The target was the BolA family transcriptional regulator from a Pelagibacteraceae bacterium.

Target sequence: MNLDNIKILLQDISQFEILEIIDNSAKHKGHTGVENSSTMLTHVELRILNKNNLNKIDIHRTIHKKLDSVFKFGLHSLEIKISNR

Starting antibody Fv, with heavy (HC) and light (LC) chains each numbered sequentially: VH: QVQLTESGPGLVAPSQSLSITCTVSGFSLTDYLMHWVRQPPGKGLEWLVVIFPDGDTLYNSALKSRLSISKDNSKSQVFLKMNSLQTDDTAMYYCARGISMDYWGQGTTLTVSS VL: DIELTQSPATLSVTPGDSVSLSCRASQSVGFMLHWYQQKSHESPRLLIKYMSTLDSGIPSRFSGSGSGTDFTLSINSVETEDFGMYFCQQRTLKSSTFGGGTKLEIK

Folding the sequences together gives this model.
């Protein structure tokens, strides 16, 4: 599972704008020279522009409904940051 | 109730252009992306193009020079145009809704023949 | 472009048999793989979305599994209404493609 999968799942959103999709999976990896056999997308941050003044709860519900499948494939954390400008 | 209905000319001569329409009901074209997919007689499915809620488009690269998609959100209609038709463009043409194509129209047959 | 190869091309079975249909991608598509059924003279019908999620109203005898490049549609105890064509479909940011199909027919 990768960031492109997230982008595809969100492609039919028109009610608000996806500003940025951030992979935070490596945020706690500080090991220089450590080789892993695999790296999974586990932590994603979404930055949202609420251009239509929607209820924030409805934005969260929409995103979670569209991304329901990614939690089955190893996503541990989804952080949603909503701005109005 | 979600419905998709394709309509088109049926029979077209080679070198002419196709224009077909998908009319939808039960949902808004501002909420769903829409695909065109074709199926030649006795053959498999070929994806042609998608139009997104915001109007952006993505075309099958092999056919991009001949395809054009548009929509009218207020009329709930999606339009496919294809230029320079040849006999191997003979197929059933379907419209389908959504990333996972959860609803399909019943299709419209195009025959390209002199 | 990503190619999807479905096998076998034809699968002949008796009702009550359990079967598996294969779809292989030339590159990883993650879980962005869907399965469709098409009966004679009908439009395709979504069976399974996102590799393993049954669409609403699809019987539980259908299931999907796989990883990245290798995908399987399983039908547990085939019923007479299940005969027809089965297509896999992938989606990337740039394109979508269908597999060539597997025909499920009565033995």
């Amino acid at each position: 599972m990768n960031l492109d999968n997230i982008k595809i799942l969100l492609q039919d959103i028109s009610q608000f704008e996806i500003l940025e999709i951030i992979d935070n999976s490596a945020k706690h990896k500080g090991h220089t020279g450590v080789e892993n056999s695999s790296t999974m997308l586990t932590h994603v941050e979404l930055r949202i522009l609420n251009k239509n003044n929607l209820n924030k709860i409805d934005i969260h519900r929409t995103i979670h409904k569209k991304l329901d499948s990614v939690f089955k494939f190893g996503l541990h954390s989804l952080e949603i940051k909503i701005s109005n400008r | 109730q979600v419905q998709l209905t394709e309509s088109g000319p049926g029979l077209v001569a080679p070198s002419q252009s196709l224009s077909i329409t998908c009319t939808v009901s039960g949902f808004s074209l501002t909420d769903y992306l829409m695909h065109w997919v074709r199926q030649p007689p006795g053959k498999g499915l070929e994806w042609l193009v998608v139009i997104f809620p915001d109007g952006d488009t993505l075309y099958n690269s092999a056919l991009k020079s001949r395809l054009s998609i548009s929509k009218d959100n207020s009329k709930s209609q999606v339009f496919l145009k294809m230029n320079s038709l040849q006999t191997d463009d003979t197929a059933m043409y379907y419209c389908a809704r959504g990333i996972s194509m959860d609803y399909w129209g019943q299709g419209t047959t195009l025959t390209v023949s002199s | 472009d990503i190619e999807l190869t479905q096998s076998p091309a034809t699968l002949s079975v008796t009702p009550g048999d359990s079967v598996s249909l294969s779809c292989r991608a030339s590159q990883s598509v993650g879980f962005m793989l869907h399965w469709y059924q098409q009966k004679s003279h009908e439009s395709p019908r979504l069976l399974i979305k996102y590799m393993s999620t049954l669409d609403s109203g699809i019987p539980s005898r259908f299931s999907g599994s796989g990883s990245g490049t290798d995908f399987t549609l399983s039908i547990n105890s085939v019923e007479t209404e299940d005969f027809g064509m089965y297509f896999c479909q992938q989606r990337t940011l740039k394109s979508s493609t269908f597999g060539g199909g597997t025909k499920l027919e009565i033995k």

All structures and effects here came from comparing computed models, not from measurement.

The first design combined LC F31->V in CDR-L1 with LC R91->Y in CDR-L3, and predicted binding was far weaker. LC F31 had rested against target M1, N5, L9, V70 and F73, while LC R91 lay on target I8 and hydrogen-bonded to target Q11. The variant could not be placed reliably. Valine probably covered too little of this largely nonpolar patch, although losing the arginine may also have mattered. The start remained the running best.

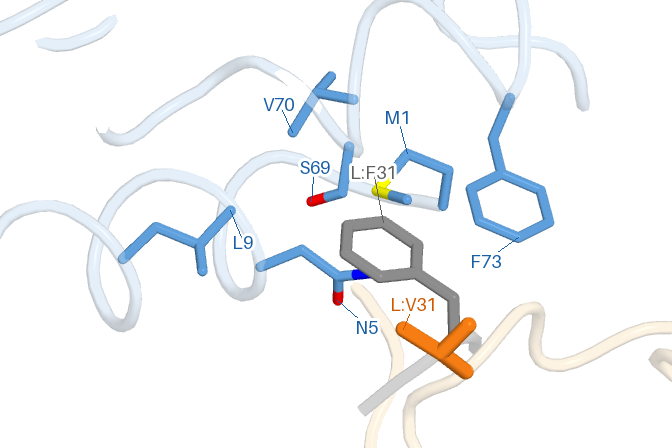
LC F31->V beside target M1, N5, L9, V70 and F73, with the old side chain gray, the new one orange and the target blue. Each close-up shows one of several predicted models, with close polar atoms joined by dashes; the text follows the consensus of the predictions, so the two can differ.

With HC L33->N in CDR-H1 and LC G30->D in CDR-L1, predicted binding was stronger. HC L33 had only grazed target Q11 and D12, whereas asparagine lay against D12 and hydrogen-bonded to it. LC G30 had brushed target N5; aspartate leaned on that residue and hydrogen-bonded to target N2 and the M1 backbone. Either new polar pairing could have supplied the gain, and both mutations entered the running best.

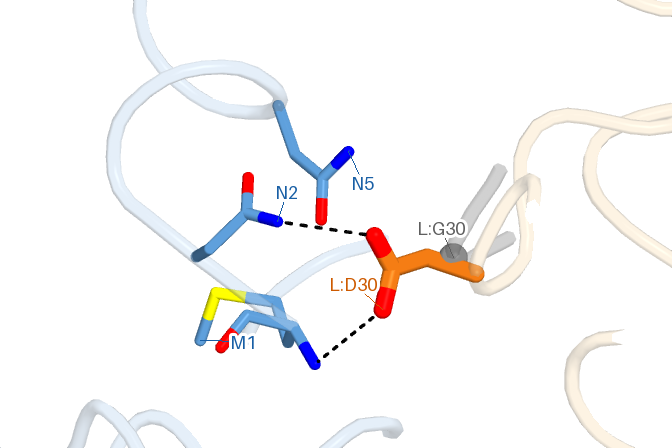
LC G30->D near target M1, N2 and N5.

Pairing LC Y50->V in CDR-L2 with LC R91->T was expected to hurt badly. The tyrosine had covered target L9 and S69, and the arginine had spanned target I8 and Q11. No dependable arrangement emerged. These short, branched replacements plausibly lacked the necessary reach, and neither was kept.

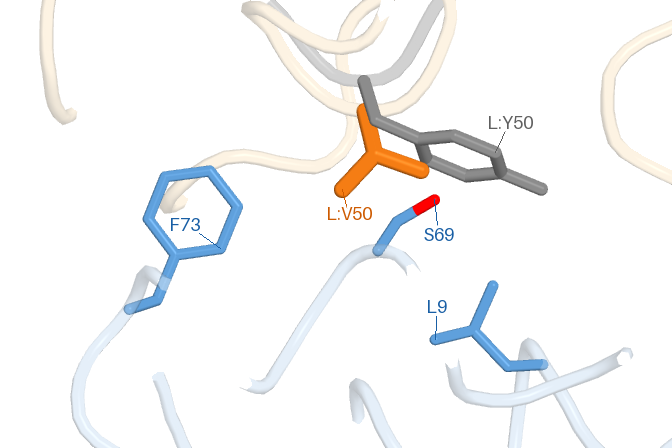
LC Y50->V with target L9, S69 and F73.

HC D31->E with LC M32->I left predicted binding about the same. Aspartate had skimmed target D12, Q15 and K66, and glutamate formed a backbone hydrogen bond with K66. Isoleucine retained methionine's contact with target I8 and added N5. Losses elsewhere, including LC F31 against target V70, may have offset these gains. The running best stood.

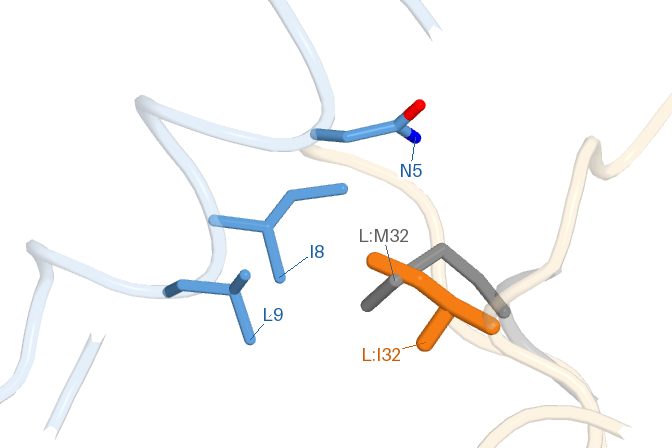
LC M32->I alongside target N5, I8 and L9.

Next came HC F52->S in CDR-H2 and LC D30->N, which weakened predicted binding. Serine gave up the phenylalanine's contact with target Q11. Asparagine kept the bond to the target M1 backbone and settled against M1, but let go of target N2 and N5. Either loss could have been responsible, and the pair was dropped.

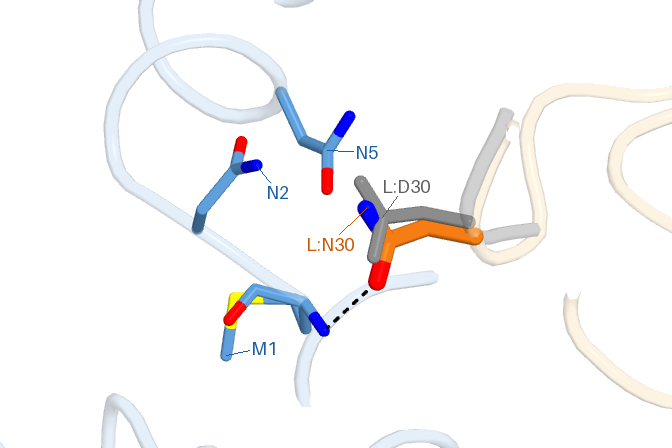
LC D30->N near target M1, N2 and N5.

A design carrying HC N33->V and, in CDR-H3, HC M101->K was predicted to bind far more weakly and was discarded. Its placement was uncertain, but a valine side chain cannot hydrogen-bond to target D12 as asparagine can. HC M101 had made no lasting target contact, so any harm from lysine may have come through the antibody's own packing.

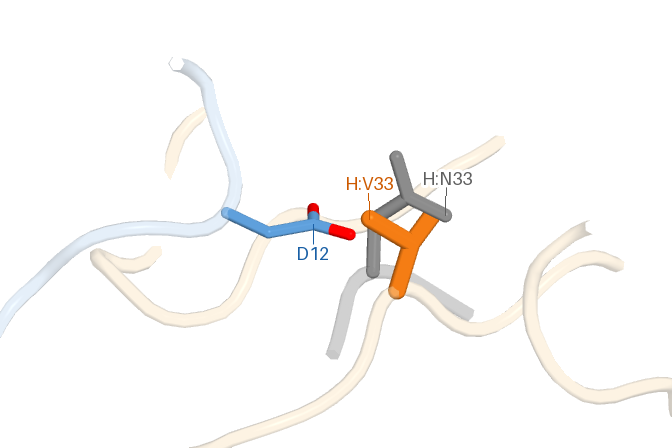
HC N33->V beside target D12, with the variant overlaid on the earlier design's pose.

HC Y32->N together with LC Y50->V also made predicted binding much weaker, leaving the running best unchanged. HC Y32 had scarcely reached target D12, while LC Y50 had lain on target L9 and S69. Again the complex was poorly defined. Suspicion fell on the recurring LC Y50->V, though neither design isolated it.

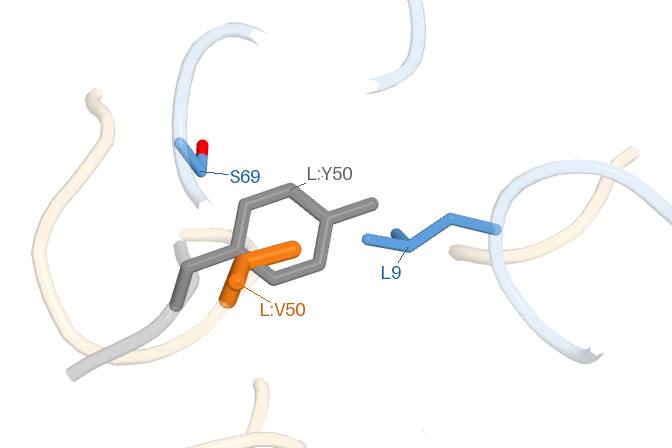
LC Y50->V with target L9 and S69.

The single mutation HC G98->N in CDR-H3 was expected to help, and it joined the running best. Both residues merely brushed target D12, and neighbouring HC I99 lost its contact with D12, so the contacts did not explain the gain. Replacing a flexible glycine may have altered the loop's preferred shape.

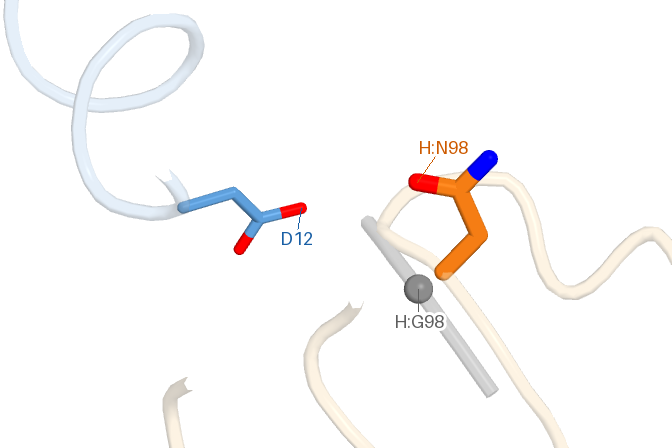
HC G98->N beside target D12.

Predicted binding was weaker after HC F52->N and LC L54->R, so they were set aside. Asparagine only grazed target Q11, where the ring had rested, and HC N33 lost its hydrogen bonding and packing with target D12. Neither residue at LC 54, in CDR-L2, steadily engaged the target. The disturbance around target Q11 and D12 seemed the likelier cause in this background.

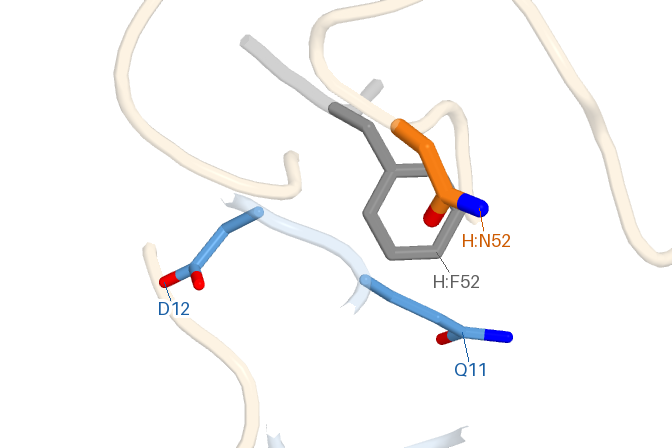
HC F52->N near target Q11 and D12.

HC F52->S alone made predicted binding far weaker and was not retained. The ring's contact with target Q11 vanished, HC N33 stopped pressing on target D12, and LC D30 lost target N2 and N5. New contacts, including HC P53 with target Q11 and HC D31 with target S14, did not compensate. The small serine apparently let the wider interface shift.

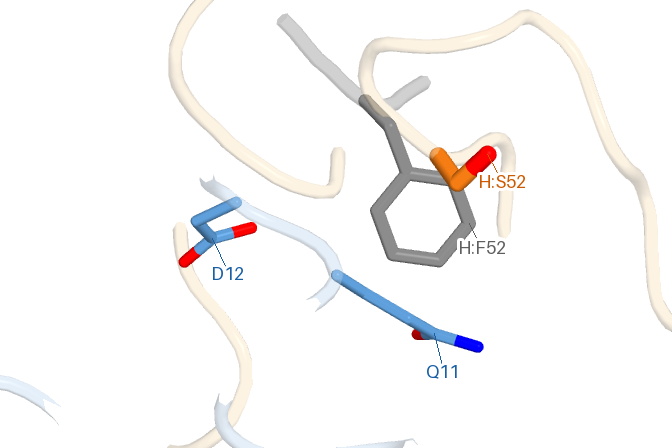
HC F52->S near target Q11 and D12.

HC D54->S in CDR-H2 and LC D30->S together strengthened predicted binding, giving a new running best. HC 54 lost its faint contact with target S14. At LC 30, aspartate had bonded to target N2 and leaned on N5, whereas serine hydrogen-bonded to target N5 and the M1 backbone. A compact hydroxyl may have suited this spot, and shedding negative charge may have eased the approach to target D4 and D12. The mutations' shares were not separated.

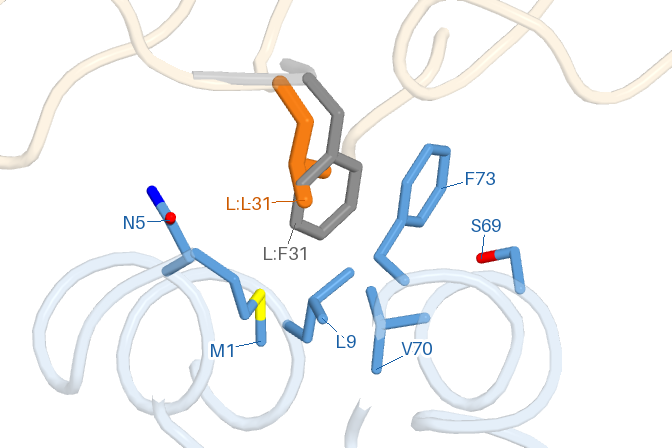

LC F31->L with target M1, N5, L9, S69, V70 and F73.Just before that serine pair, HC N33->V and LC F31->L had been tried on the preceding running best, with far weaker predicted binding. HC N33 had hydrogen-bonded to target D12, and LC F31 had covered target M1, N5, V70 and F73. The variant found no reliable position, perhaps because valine lacked the polar group or leucine the broad ring. It was discarded, and only the serine pair went forward.



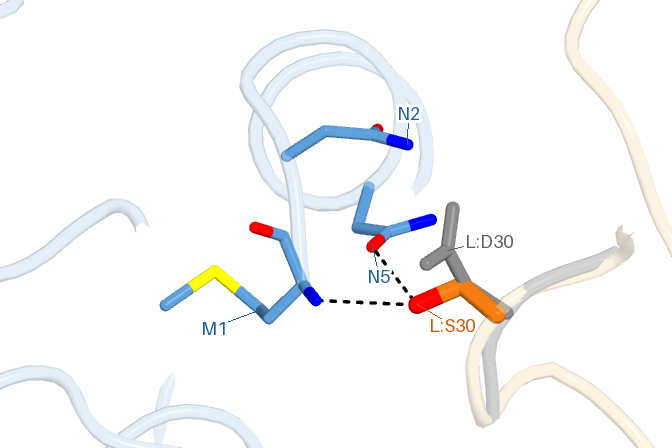
LC D30->S near target M1, N2 and N5.

The next design combined HC N33->L, F52->N, N98->G and S100->A, and predicted binding was stronger. The restored leucine traded hydrogen bonding to target D12 for packing across target Q11 and D12. HC N52 only skimmed Q11, and HC G98 and A100 stayed clear of the target. LC F31 regained target L9, and LC M32 regained target N5. Leucine may have taken over the ring's job at Q11, making HC F52->N tolerable here, but no mutation was isolated. All four passed into the running best.

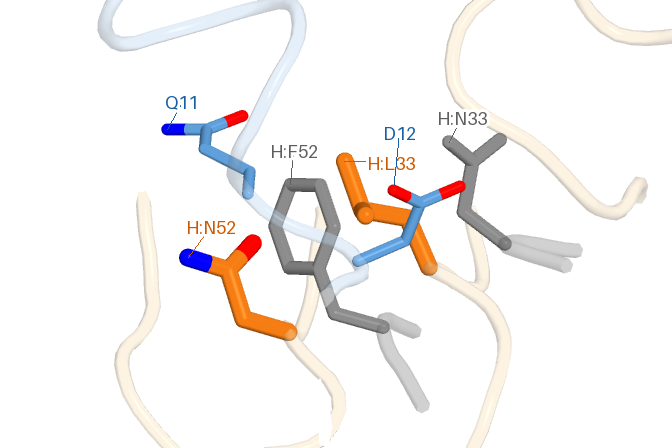
HC N33->L and HC F52->N beside target Q11 and D12.

LC F31->G with LC L93->I in CDR-L3 was expected to hurt greatly and was rejected. The ring had spread over target M1, N5, L9, S69, V70 and F73, while glycine hardly reached M1, N5 and F73. Isoleucine kept leucine's contacts with target D4 and K7 but missed I8. Uncovering so much nonpolar surface probably drove the decline.

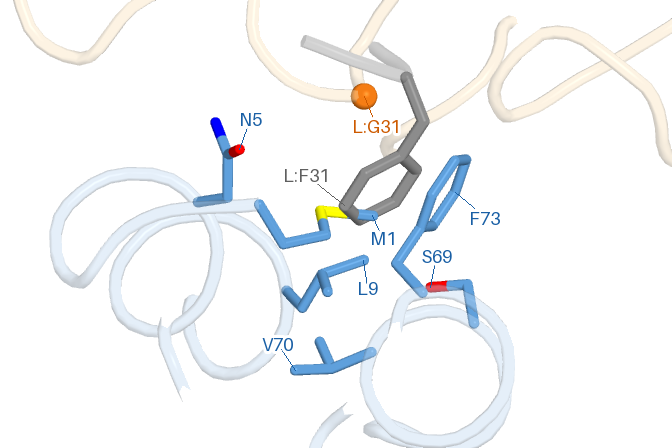
LC F31->G with target M1, N5, L9, S69, V70 and F73.

For HC D31->Y plus HC L33->F, predicted binding was far weaker, and the running best stood. Tyrosine lost aspartate's hydrogen bond to target S14. Phenylalanine still met target Q11 and D12, but LC R91 no longer bonded to Q11, suggesting that the bulkier ring crowded that site.

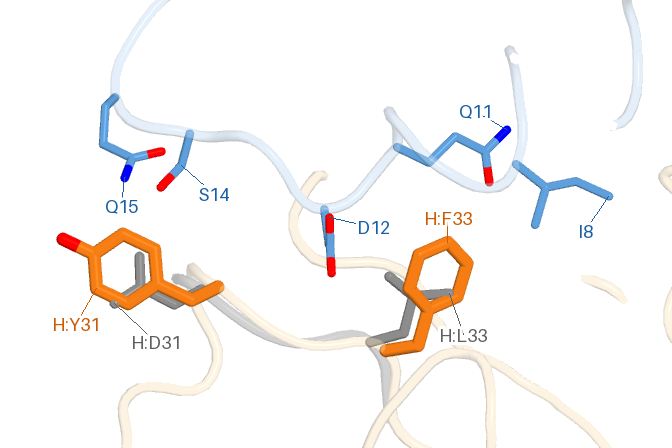
HC L33->F and HC D31->Y among target I8, Q11, D12, S14 and Q15.

Introducing LC S30->R and LC M32->E sharply weakened predicted binding. Serine had bonded to target M1 and N5, and methionine had covered target N5 and I8. No trustworthy complex resulted. Arginine may have been too long, or glutamate's charge costly to bury against target I8. Neither was kept.

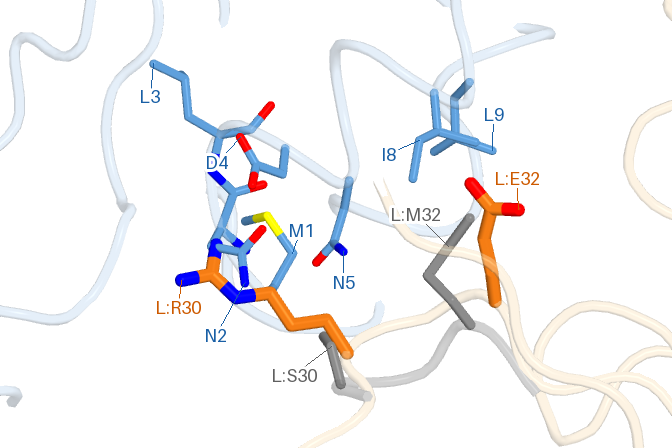
LC M32->E and LC S30->R near target M1 to N5, I8 and L9, overlaid on the earlier design's pose.

By itself, HC D31->Y left predicted binding essentially unchanged and was not adopted. It exchanged the hydrogen bond to target S14 for packing against target Q15, apparently an even trade. This pointed to HC L33->F, alone or in combination, as the source of that pair's earlier loss.

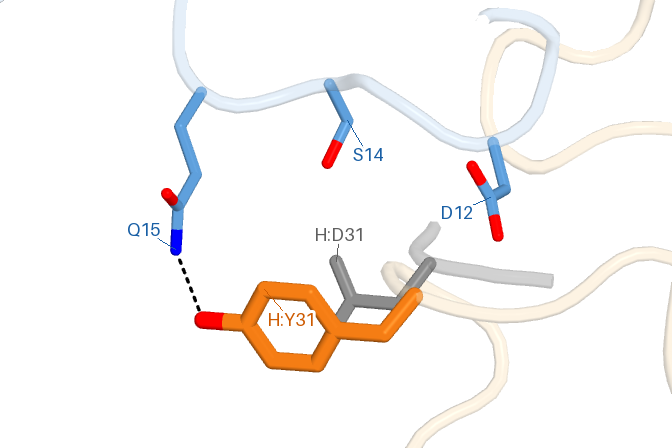
HC D31->Y beside target D12, S14 and Q15.

Combining LC F31->G with LC L93->E made predicted binding far weaker, and the running best stayed. The variant had no well-defined placement. Glycine removed the ring from the patch around target L9 and F73, while glutamate replaced a leucine that had lain on target D4, K7 and I8. Lost packing, and possibly repulsion from target D4, offered an explanation.

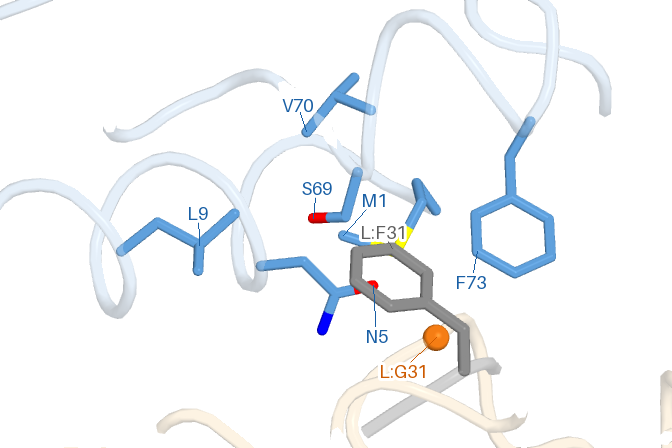
LC F31->G with target M1, N5, L9, S69, V70 and F73.

The overall best differed from the start by HC F52->N, D54->S and S100->A and LC G30->S. Its predicted binding was far stronger than the start's, with moderate confidence in the modelled interface.

Final sequence: VH: QVQLTESGPGLVAPSQSLSITCTVSGFSLTDYLMHWVRQPPGKGLEWLVVINPSGDTLYNSALKSRLSISKDNSKSQVFLKMNSLQTDDTAMYYCARGIAMDYWGQGTTLTVSS VL: DIELTQSPATLSVTPGDSVSLSCRASQSVSFMLHWYQQKSHESPRLLIKYMSTLDSGIPSRFSGSGSGTDFTLSINSVETEDFGMYFCQQRTLKSSTFGGGTKLEIK

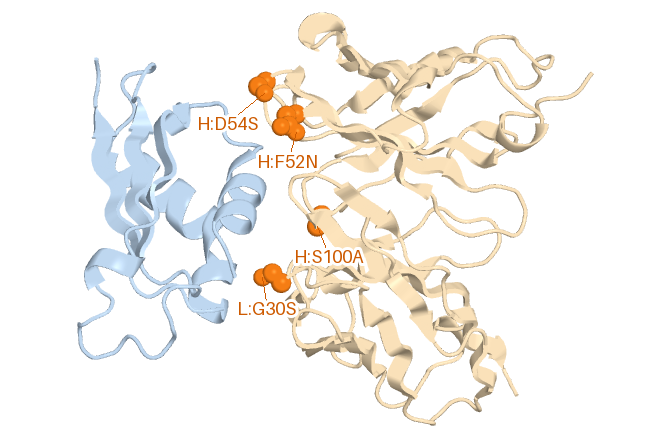
The whole final complex, with the target pale blue, the binder pale orange and side chains differing from the start as orange spheres.

The predictions favored broad nonpolar cover of the target's helical I8, L9, V70 and F73, supplied by aromatic LC F31 and Y50 together with LC M32, M51 and L93 and HC I99. Around this core they favored a small hydrogen-bonding serine at LC 30 for target M1 and N5, and a long arginine at LC 91 for target I8 and Q11. Target Q11 and D12 were served by HC N33 with F52 or, in the best design, by HC L33 with N52, supported by HC P53. HC T30 and D31 bonded to target S14, though HC 31 tolerated substitution.

The clearest mutation to avoid was HC F52->S, at least beside HC N33. Designs also fared poorly when they shrank LC F31 or Y50, replaced LC R91, put glutamate at LC 32 or 93, or put valine or phenylalanine at HC 33, although those warnings all rested on paired mutations.